The target is a DUF1642 domain-containing protein from Streptococcus agalactiae, possibly just one domain of it.

Target sequence: PEVPQMIFDVIKSFDDDVDYLHQHMSRQSDEVREWLTHNEREFYEAWLAYPNITIEKEKLYTVEIPNPNERQLSFVLMRQLSGNVSIKVMHRDNLDLLKIDNNLQLTESEIRKDFDWAWQFRKDVTE

The binder is an 80-residue miniprotein, starting from: GITMEDFIELLVEKFDLSEEDLEEIIEKGEQLKKHGYDFSDEKDAKKFGDMLQMYADSDEKEEEFEEIKEFLLKVVKENN

Predicted starting complex, target first:
């Protein structure tokens, strides 16, 4: 079974010698409980299979928007150390970095947060 | 020719880099090395420098990474 990282952490942290499952789950974040509301079967399947479970890898995308006025330049989206996404200018000779630099490879949620309009320009990294 | 490791040693001697910045520089260099970049080649060295400049998120880091890029290109040119 495959689960989000947060759910893997919940399962890993459970100790049935110390806790009851309901008590453990009551201490979890609202995000965890919201996921469980829609994925109860998936949770119990993963719980029974632990440690033979995997963590979902979120799909990664690049966003590159050619500059029609300066054809050697493109705008790209880049993850900063803060975790925020910014627009950077990149020369076309450096566009191979889109396949190399993990800070240019963003999740859907990272892109849509402040740059939803740019989502239309995404390309899959795994292609 | 100069290696990535040689460049890192020279950077540590010349610049007062935070551990976070040094680790990021090393990681980016390793990413390029895995993709076949040769740091003794001026074109590849320029690409590495350009990559590092995109990492700069403040005016102070932009100036520092510009100096690092210029230093890299100078070292590569002198070792050719």
């Amino acid at each position: 079974p495959e689960v989000p990282q947060m759910i893997f952490d919940v399962i890993k942290s459970f100790d049935d010698d110390v806790d009851y499952l309901h008590q453990h789950m009551s201490r979890q974040s609202d995000e965890v409980r919201e996921w469980l509301t829609h994925n109860e079967r998936e949770f119990y399947e993963a719980w029974l299979a632990y440690p033979n479970i995997t963590i979902e890898k979120e799909k990664l995308y690049t966003v590159e928007i050619p500059n029609p006025n300066e054809r050697q330049l493109s705008f790209v989206l880049m993850r900063q150390l803060s975790g925020n996404v910014s627009i950077k200018v990149m020369h076309r000779d450096n566009l191979d970095l889109l396949k190399i630099d993990n800070n240019l490879q963003l999740t859907e949620s990272e892109i849509r947060k402040d740059f939803d309009w740019a989502w239309q320009f995404r390309k899959d990294v795994t292609e | 020719g100069i290696t990535m490791e040689d460049f890192i040693e020279l950077l540590v001697e010349k610049f007062d880099l935070s551990e976070e910045d040094l680790e990021e520089i090393i990681e980016k260099g390793e990413q390029l090395k895995k993709h076949g970049y040769d740091f003794s080649d001026e074109k590849d060295a320029k690409k590495f420098g350009d990559m590092l400049q995109m990492y700069a998120d403040s005016d102070e880091k932009e100036e520092e990474f510009e100096e690092i890029k210029e230093f890299l290109l100078k070292v590569v040119k002198e070792n050719n």

The target's site combines a helical stretch (including D93, N94, D96, L97, I100, N102 and N103), strand residues such as M78, K88 and M90, and the loop residues L81 and D101. All structures and binding effects here come from computation, and only experiments could confirm them. Each design alters the binder and is compared with the parent, the best design so far.

## Position 32

What does L to K at position 32 do, where the helix 2 leucine rests against the target's I100? The design is predicted to bind far more weakly, with no reliable placement on the target. A charge probably suits this nonpolar contact poorly.

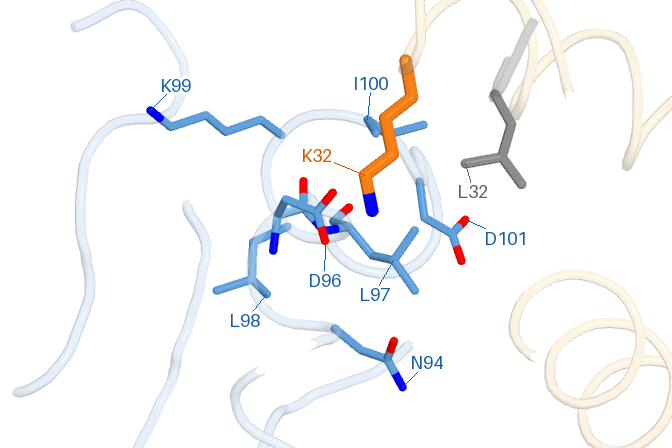
L to K at position 32, overlaid on the parent's pose near L97 and I100, with the old side chain gray, the new one orange and target residues blue. Only one of the repeated predictions is pictured each time, with dashes for its possible hydrogen bonds; the text goes by what most predictions agree on, which may be fewer bonds.

## Positions 27 and 35

In helix 2, E27 grazes the target's N102 and H35 lies against I100. What about E to G at position 27 with H to Y at position 35? Predicted binding is essentially unchanged. Glycine makes no lasting contact, while tyrosine still covers I100, so either ring seems to serve.

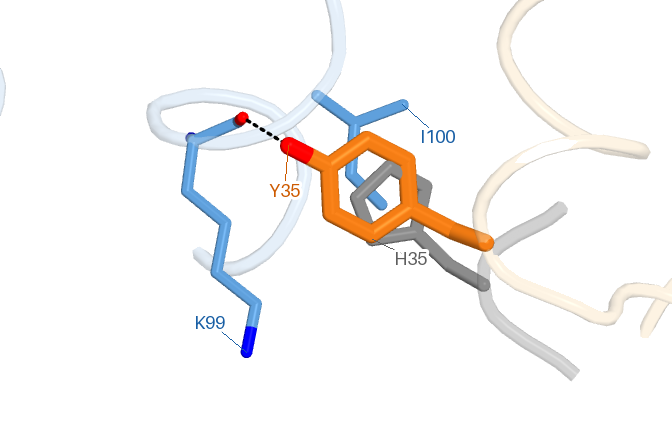
H to Y at position 35, beside the target's K99 and I100.

## Position 5

Does E to D at position 5 matter, in helix 1 and out of contact with the target? The prediction stays level. The shorter acid also stays clear of the interface.

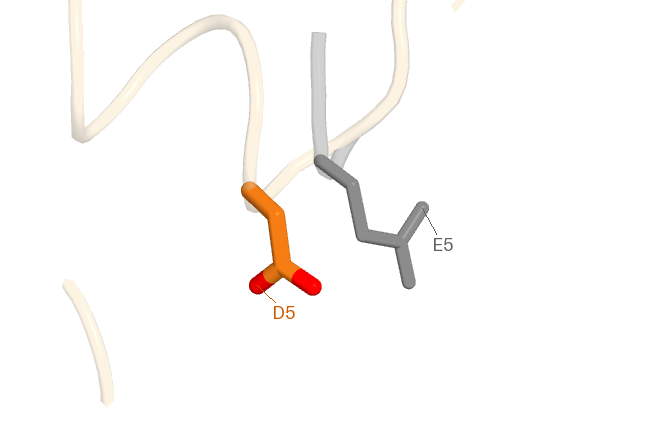
E to D at position 5, with no target residue nearby.

## Position 37

The binder's loop residue Y37 hydrogen-bonds to the target's D96 and touches I100. How does Y to A at position 37 fare? It roughly ties with the parent. Both contacts vanish, as does the packing of binder M54 on target K88; these losses leave the tie unexplained.

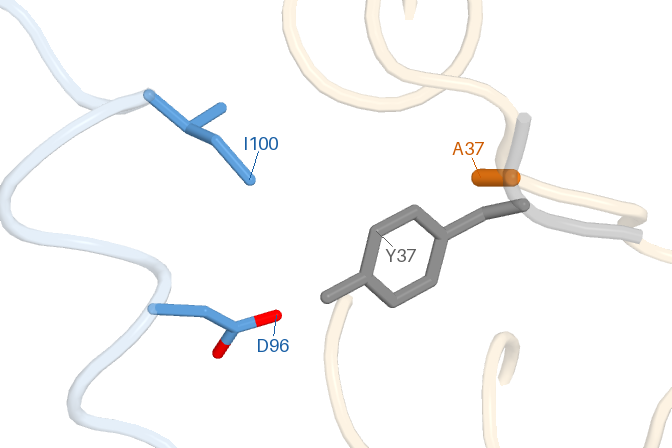
Y to A at position 37, near the target's D96 and I100.

## Positions 28 and 35

Binder K28 forms a salt bridge with the target's D101 and a hydrogen bond with N102, while H35 touches I100. What follows from K to T at position 28 plus H to Y at position 35? The design comes out far behind in the prediction and finds no dependable pose. Since Y35 is tolerated above, the lost lysine is the likelier cause, though it is not tested alone.

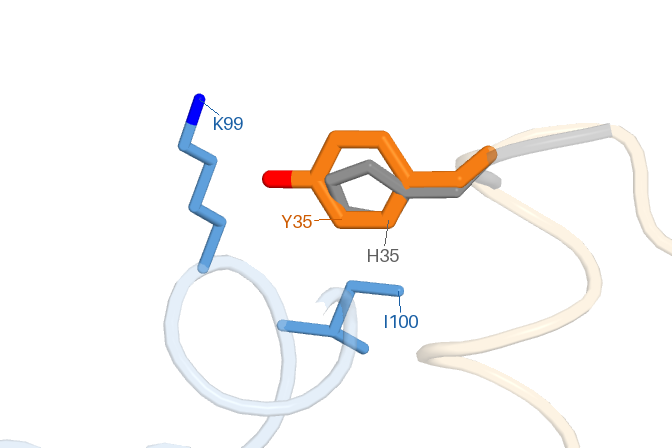
H to Y at position 35, overlaid on the parent's pose by K99 and I100.

## Positions 35 and 47

What if H to V at position 35, next to the target's I100, accompanies K to N at position 47? This helix 3 lysine pairs with the target's D96, packs against D96 and L97, and hydrogen-bonds to N94 and the D93 backbone. The pair is predicted to impair binding greatly, leaving the pose uncertain. Asparagine lacks lysine's reach and charge, but either substitution could contribute.

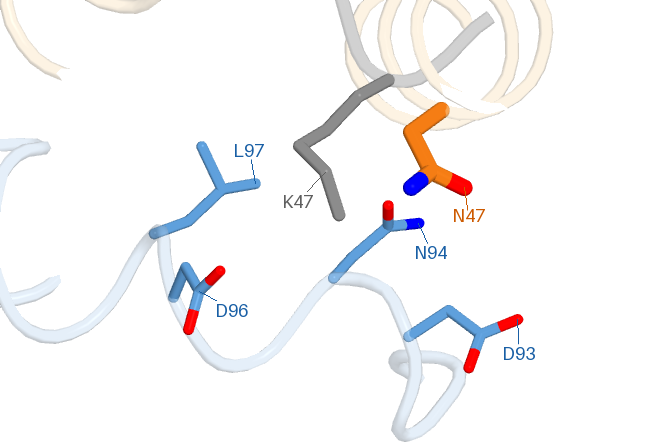
K to N at position 47, with the target's D93, N94, D96 and L97.

## Position 47

And K to H at position 47 alone, amid those same contacts? It is predicted to bind worse, again without a trustworthy pose. Histidine, shorter and mostly neutral, probably cannot replace the salt bridge to the target's D96.

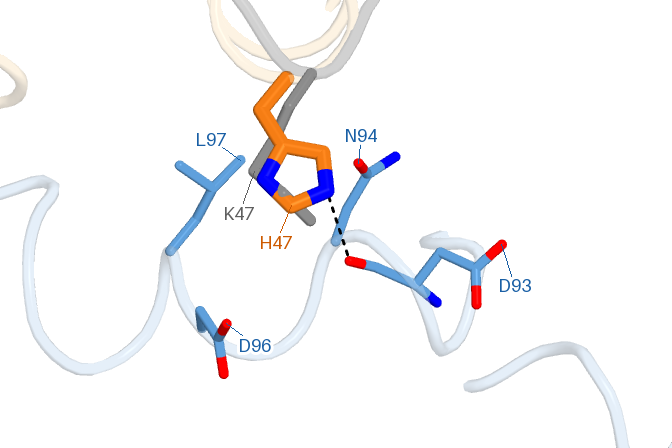
K to H at position 47, facing the target's D93, N94, D96 and L97.

## Position 61

K61, in binder helix 4, has no lasting target contact. What does K to S at position 61 change? Very little in the prediction, and serine likewise stays unengaged.

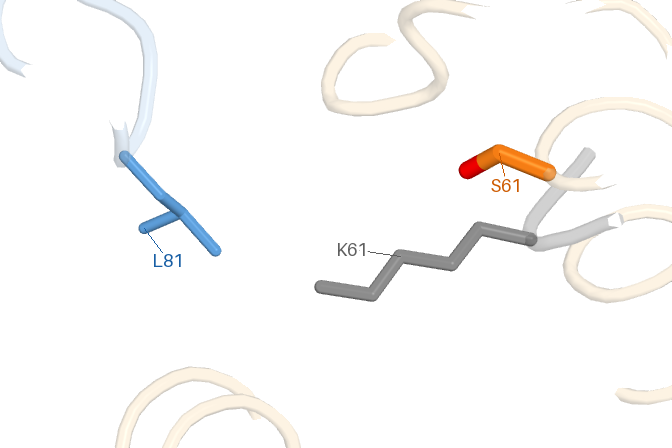
K to S at position 61, near the target's L81.

## Positions 31 and 32

Binder Q31 only brushes the target's I100, D101 and N102, and L32 packs against I100. How do Q to R at position 31 and L to F at position 32 fare together? They are predicted to improve binding, and this design becomes the parent. Arginine lies along the target's I100 and N102 and hydrogen-bonds to the I100 backbone, while phenylalanine reaches L97. Binder K28 loses its bond to N102. Broader packing may explain the gain, but neither substitution can claim it alone.

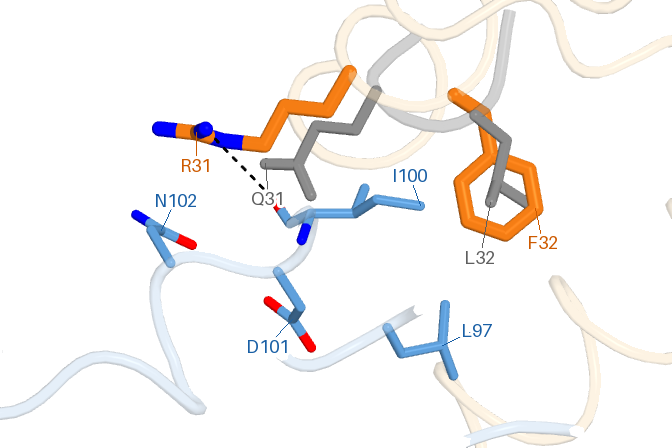
Q to R at position 31 and L to F at position 32, with the target's L97, I100, D101 and N102.

## Positions 50 and 56

Binder D50 hydrogen-bonds to the target's N94, and the backbone of loop residue A56 bonds to K88. What comes of D to R at position 50 with A to N at position 56? The design is far inferior by the score, and its placement is unresolved. Reversing a charge or crowding the loop could each be responsible.

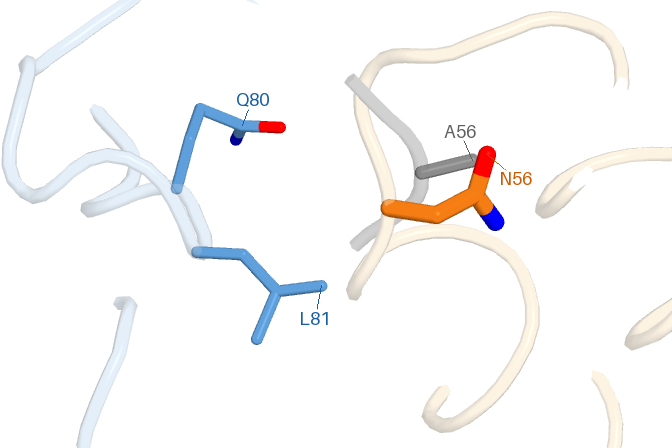
A to N at position 56, beside the target's Q80 and L81.

## Position 71

What about F to Y at position 71, a helix 4 residue that does not engage the target? Predicted binding holds steady. Tyrosine makes no contact either, although binder R31 loses its bond to the target's I100 backbone.

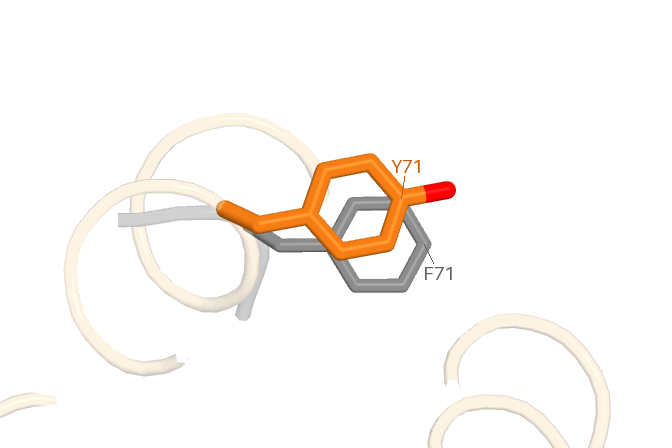
F to Y at position 71, with no target residue in range.

## Position 24

E24, in binder helix 2, scarcely reaches the target's N103. What does E to L at position 24 bring? The design is predicted to bind far more tightly and becomes the parent. Leucine packs against the target's L81, plausibly burying nonpolar surface that suits an acid poorly. Binder K28 shifts its hydrogen bond from N103 to N102, Y55 gains one to D101, and the M54 backbone gains one to K88.

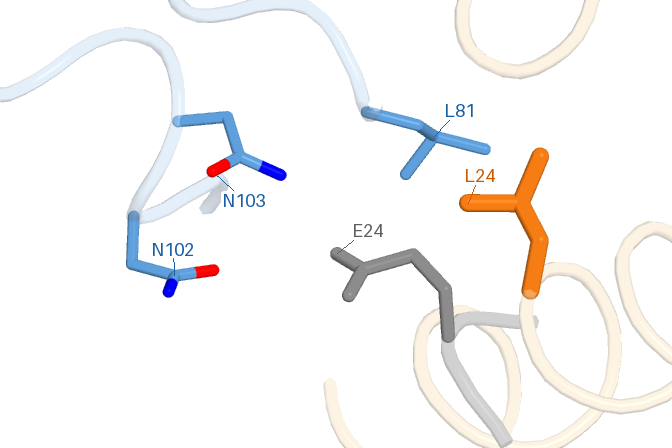
E to L at position 24, near the target's L81, N102 and N103.

## Position 51

M51, in binder helix 3, packs against the target's L97 and D101. How does M to K at position 51 compare? It is predicted to bind much worse. Lysine keeps that packing and even forms a salt bridge with D101, while binder R31 leaves I100. Burying a charge beside L97 probably costs more than the ion pair returns.

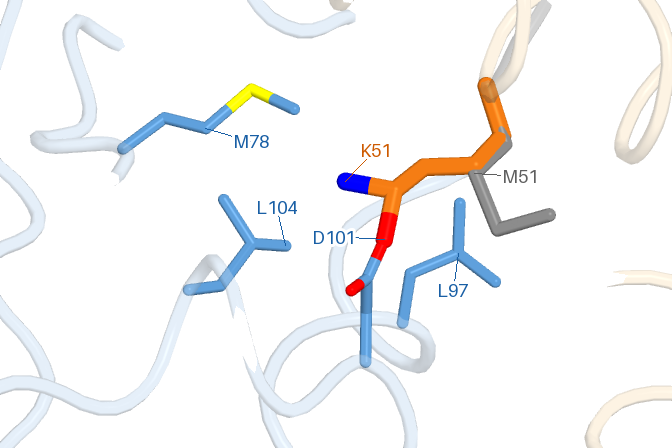
M to K at position 51, among the target's M78, L97, D101 and L104.

## Position 31

Binder R31 lies against the target's I100 and N102. What happens on reverting it, R to Q at position 31? The prediction hardly moves. Glutamine hydrogen-bonds to N102 instead. Arginine thus looks dispensable here, hinting that F32 matters more in their earlier joint gain.

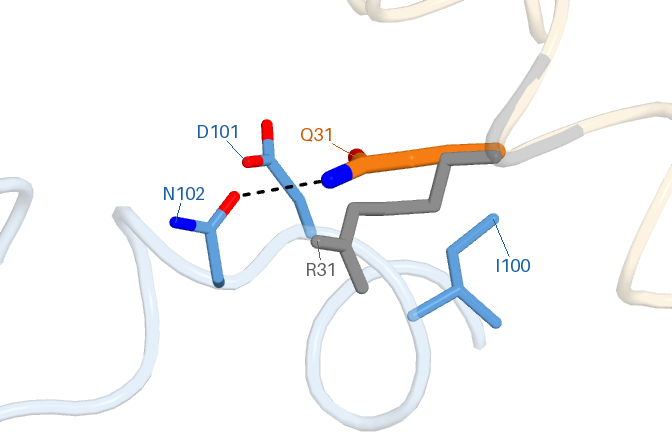
R to Q at position 31, by the target's I100, D101 and N102.

## Position 55

Binder Y55 packs against the target's M78, L81, D101 and N103, hydrogen-bonding to the last two. What does Y to V at position 55 do? It comes out behind in the prediction. Valine keeps much of the packing and gains a backbone bond with L81, but the side-chain hydrogen bonds go, as does the bond from binder A56 to K88. New contacts from binder K28, D57 and K61 apparently fail to compensate.

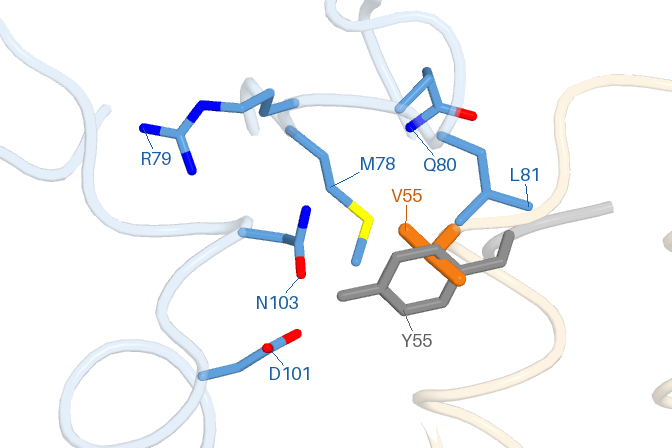
V replacing Y at position 55, with the target's M78, L81, D101 and N103.

## Positions 31 and 63

What if R to Q at position 31, beside the target's I100 and N102, joins E to K at position 63, which has no target contact? The design is on a par with the parent by the score. Glutamine only skims the target, and the helix 4 lysine stays clear.

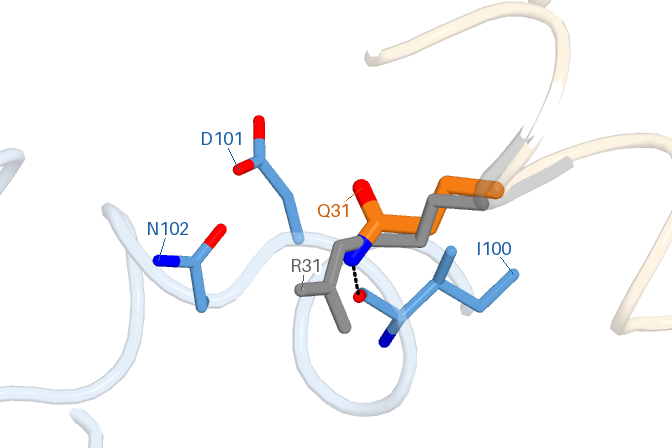
R to Q at position 31, alongside the target's I100, D101 and N102.

## Positions 31 and 79

And the same R to Q at position 31 with N to A at position 79, another noncontacting helix 4 residue? Predicted binding is again similar. Glutamine bonds to the target's N102, and alanine remains outside the interface.

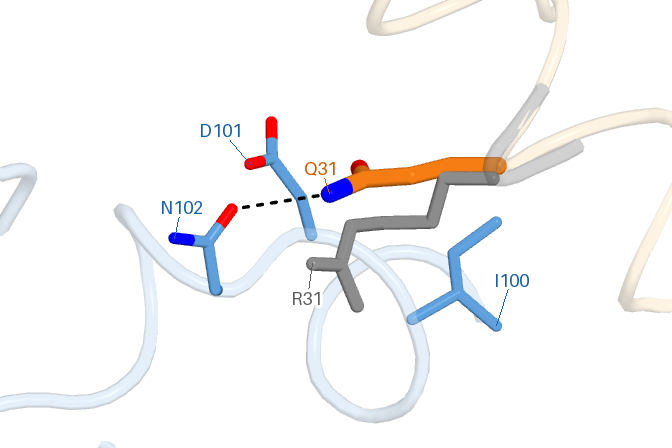
R to Q at position 31, near the target's I100, D101 and N102.

## Positions 31 and 55

Binder R31 covers the target's I100 and N102, while Y55 packs by M78 and L81 and bonds to D101 and N103. How do R to Y at position 31 and Y to M at position 55 fare? The design is predicted to bind far more weakly. The new tyrosine engages I100 and D101, and methionine packs but, like valine, lacks the hydroxyl for the polar partners. Binder K47 also loses its N94 bond and its packing on D96 and L97. Losing Y55 probably contributes, though the substitutions are not separated.

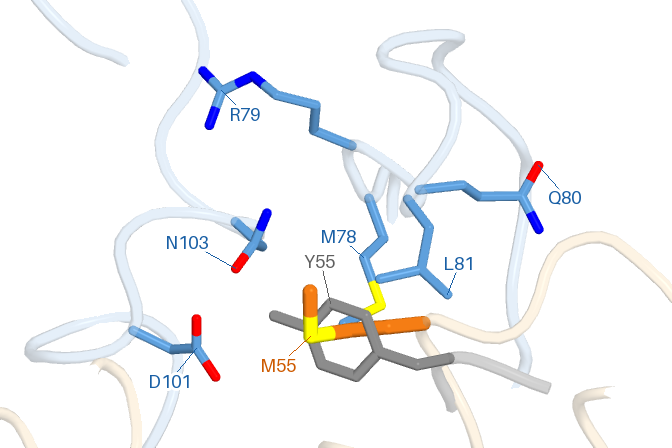
Y to M at position 55, with the target's M78, L81, D101 and N103.

## What the target wants

The best design carries E to L at position 24, Q to R at position 31 and L to F at position 32. It is predicted to bind far better than the starting design, with a confidently modelled interface.

Its sequence is: GITMEDFIELLVEKFDLSEEDLELIIEKGERFKKHGYDFSDEKDAKKFGDMLQMYADSDEKEEEFEEIKEFLLKVVKENN

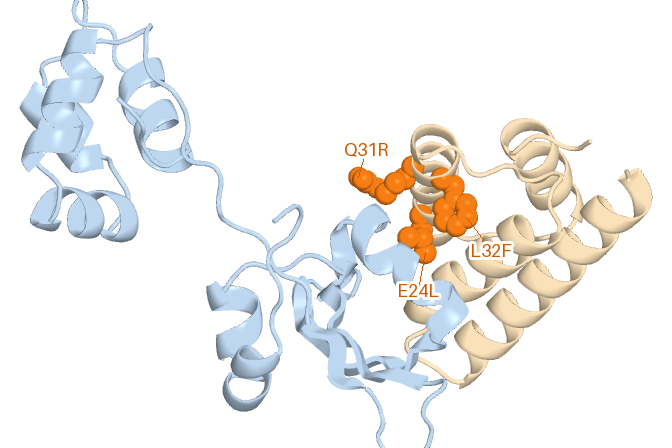
The final complex, with the target pale blue, the binder pale orange and the changed side chains as orange spheres.

The predictions favor nonpolar binder side chains against the target's nonpolar surface: L24 on L81, F32 and M51 on L97, and M54, which is never varied, on M78 and M90. Around these, they favor a lysine at position 47 for the target's D96, probably another at 28 for D101, and a tyrosine at 55 that both packs and hydrogen-bonds.

Binder position 31 accepts arginine or glutamine, 35 accepts histidine or tyrosine, and 37 tolerates alanine, while the tested substitutions in helices 1 and 4 matter little. The predictions argue against lysine at 32 or 51, even when it gains a salt bridge, against shortening K47 or Y55, and against changing D50 and A56 together to arginine and asparagine.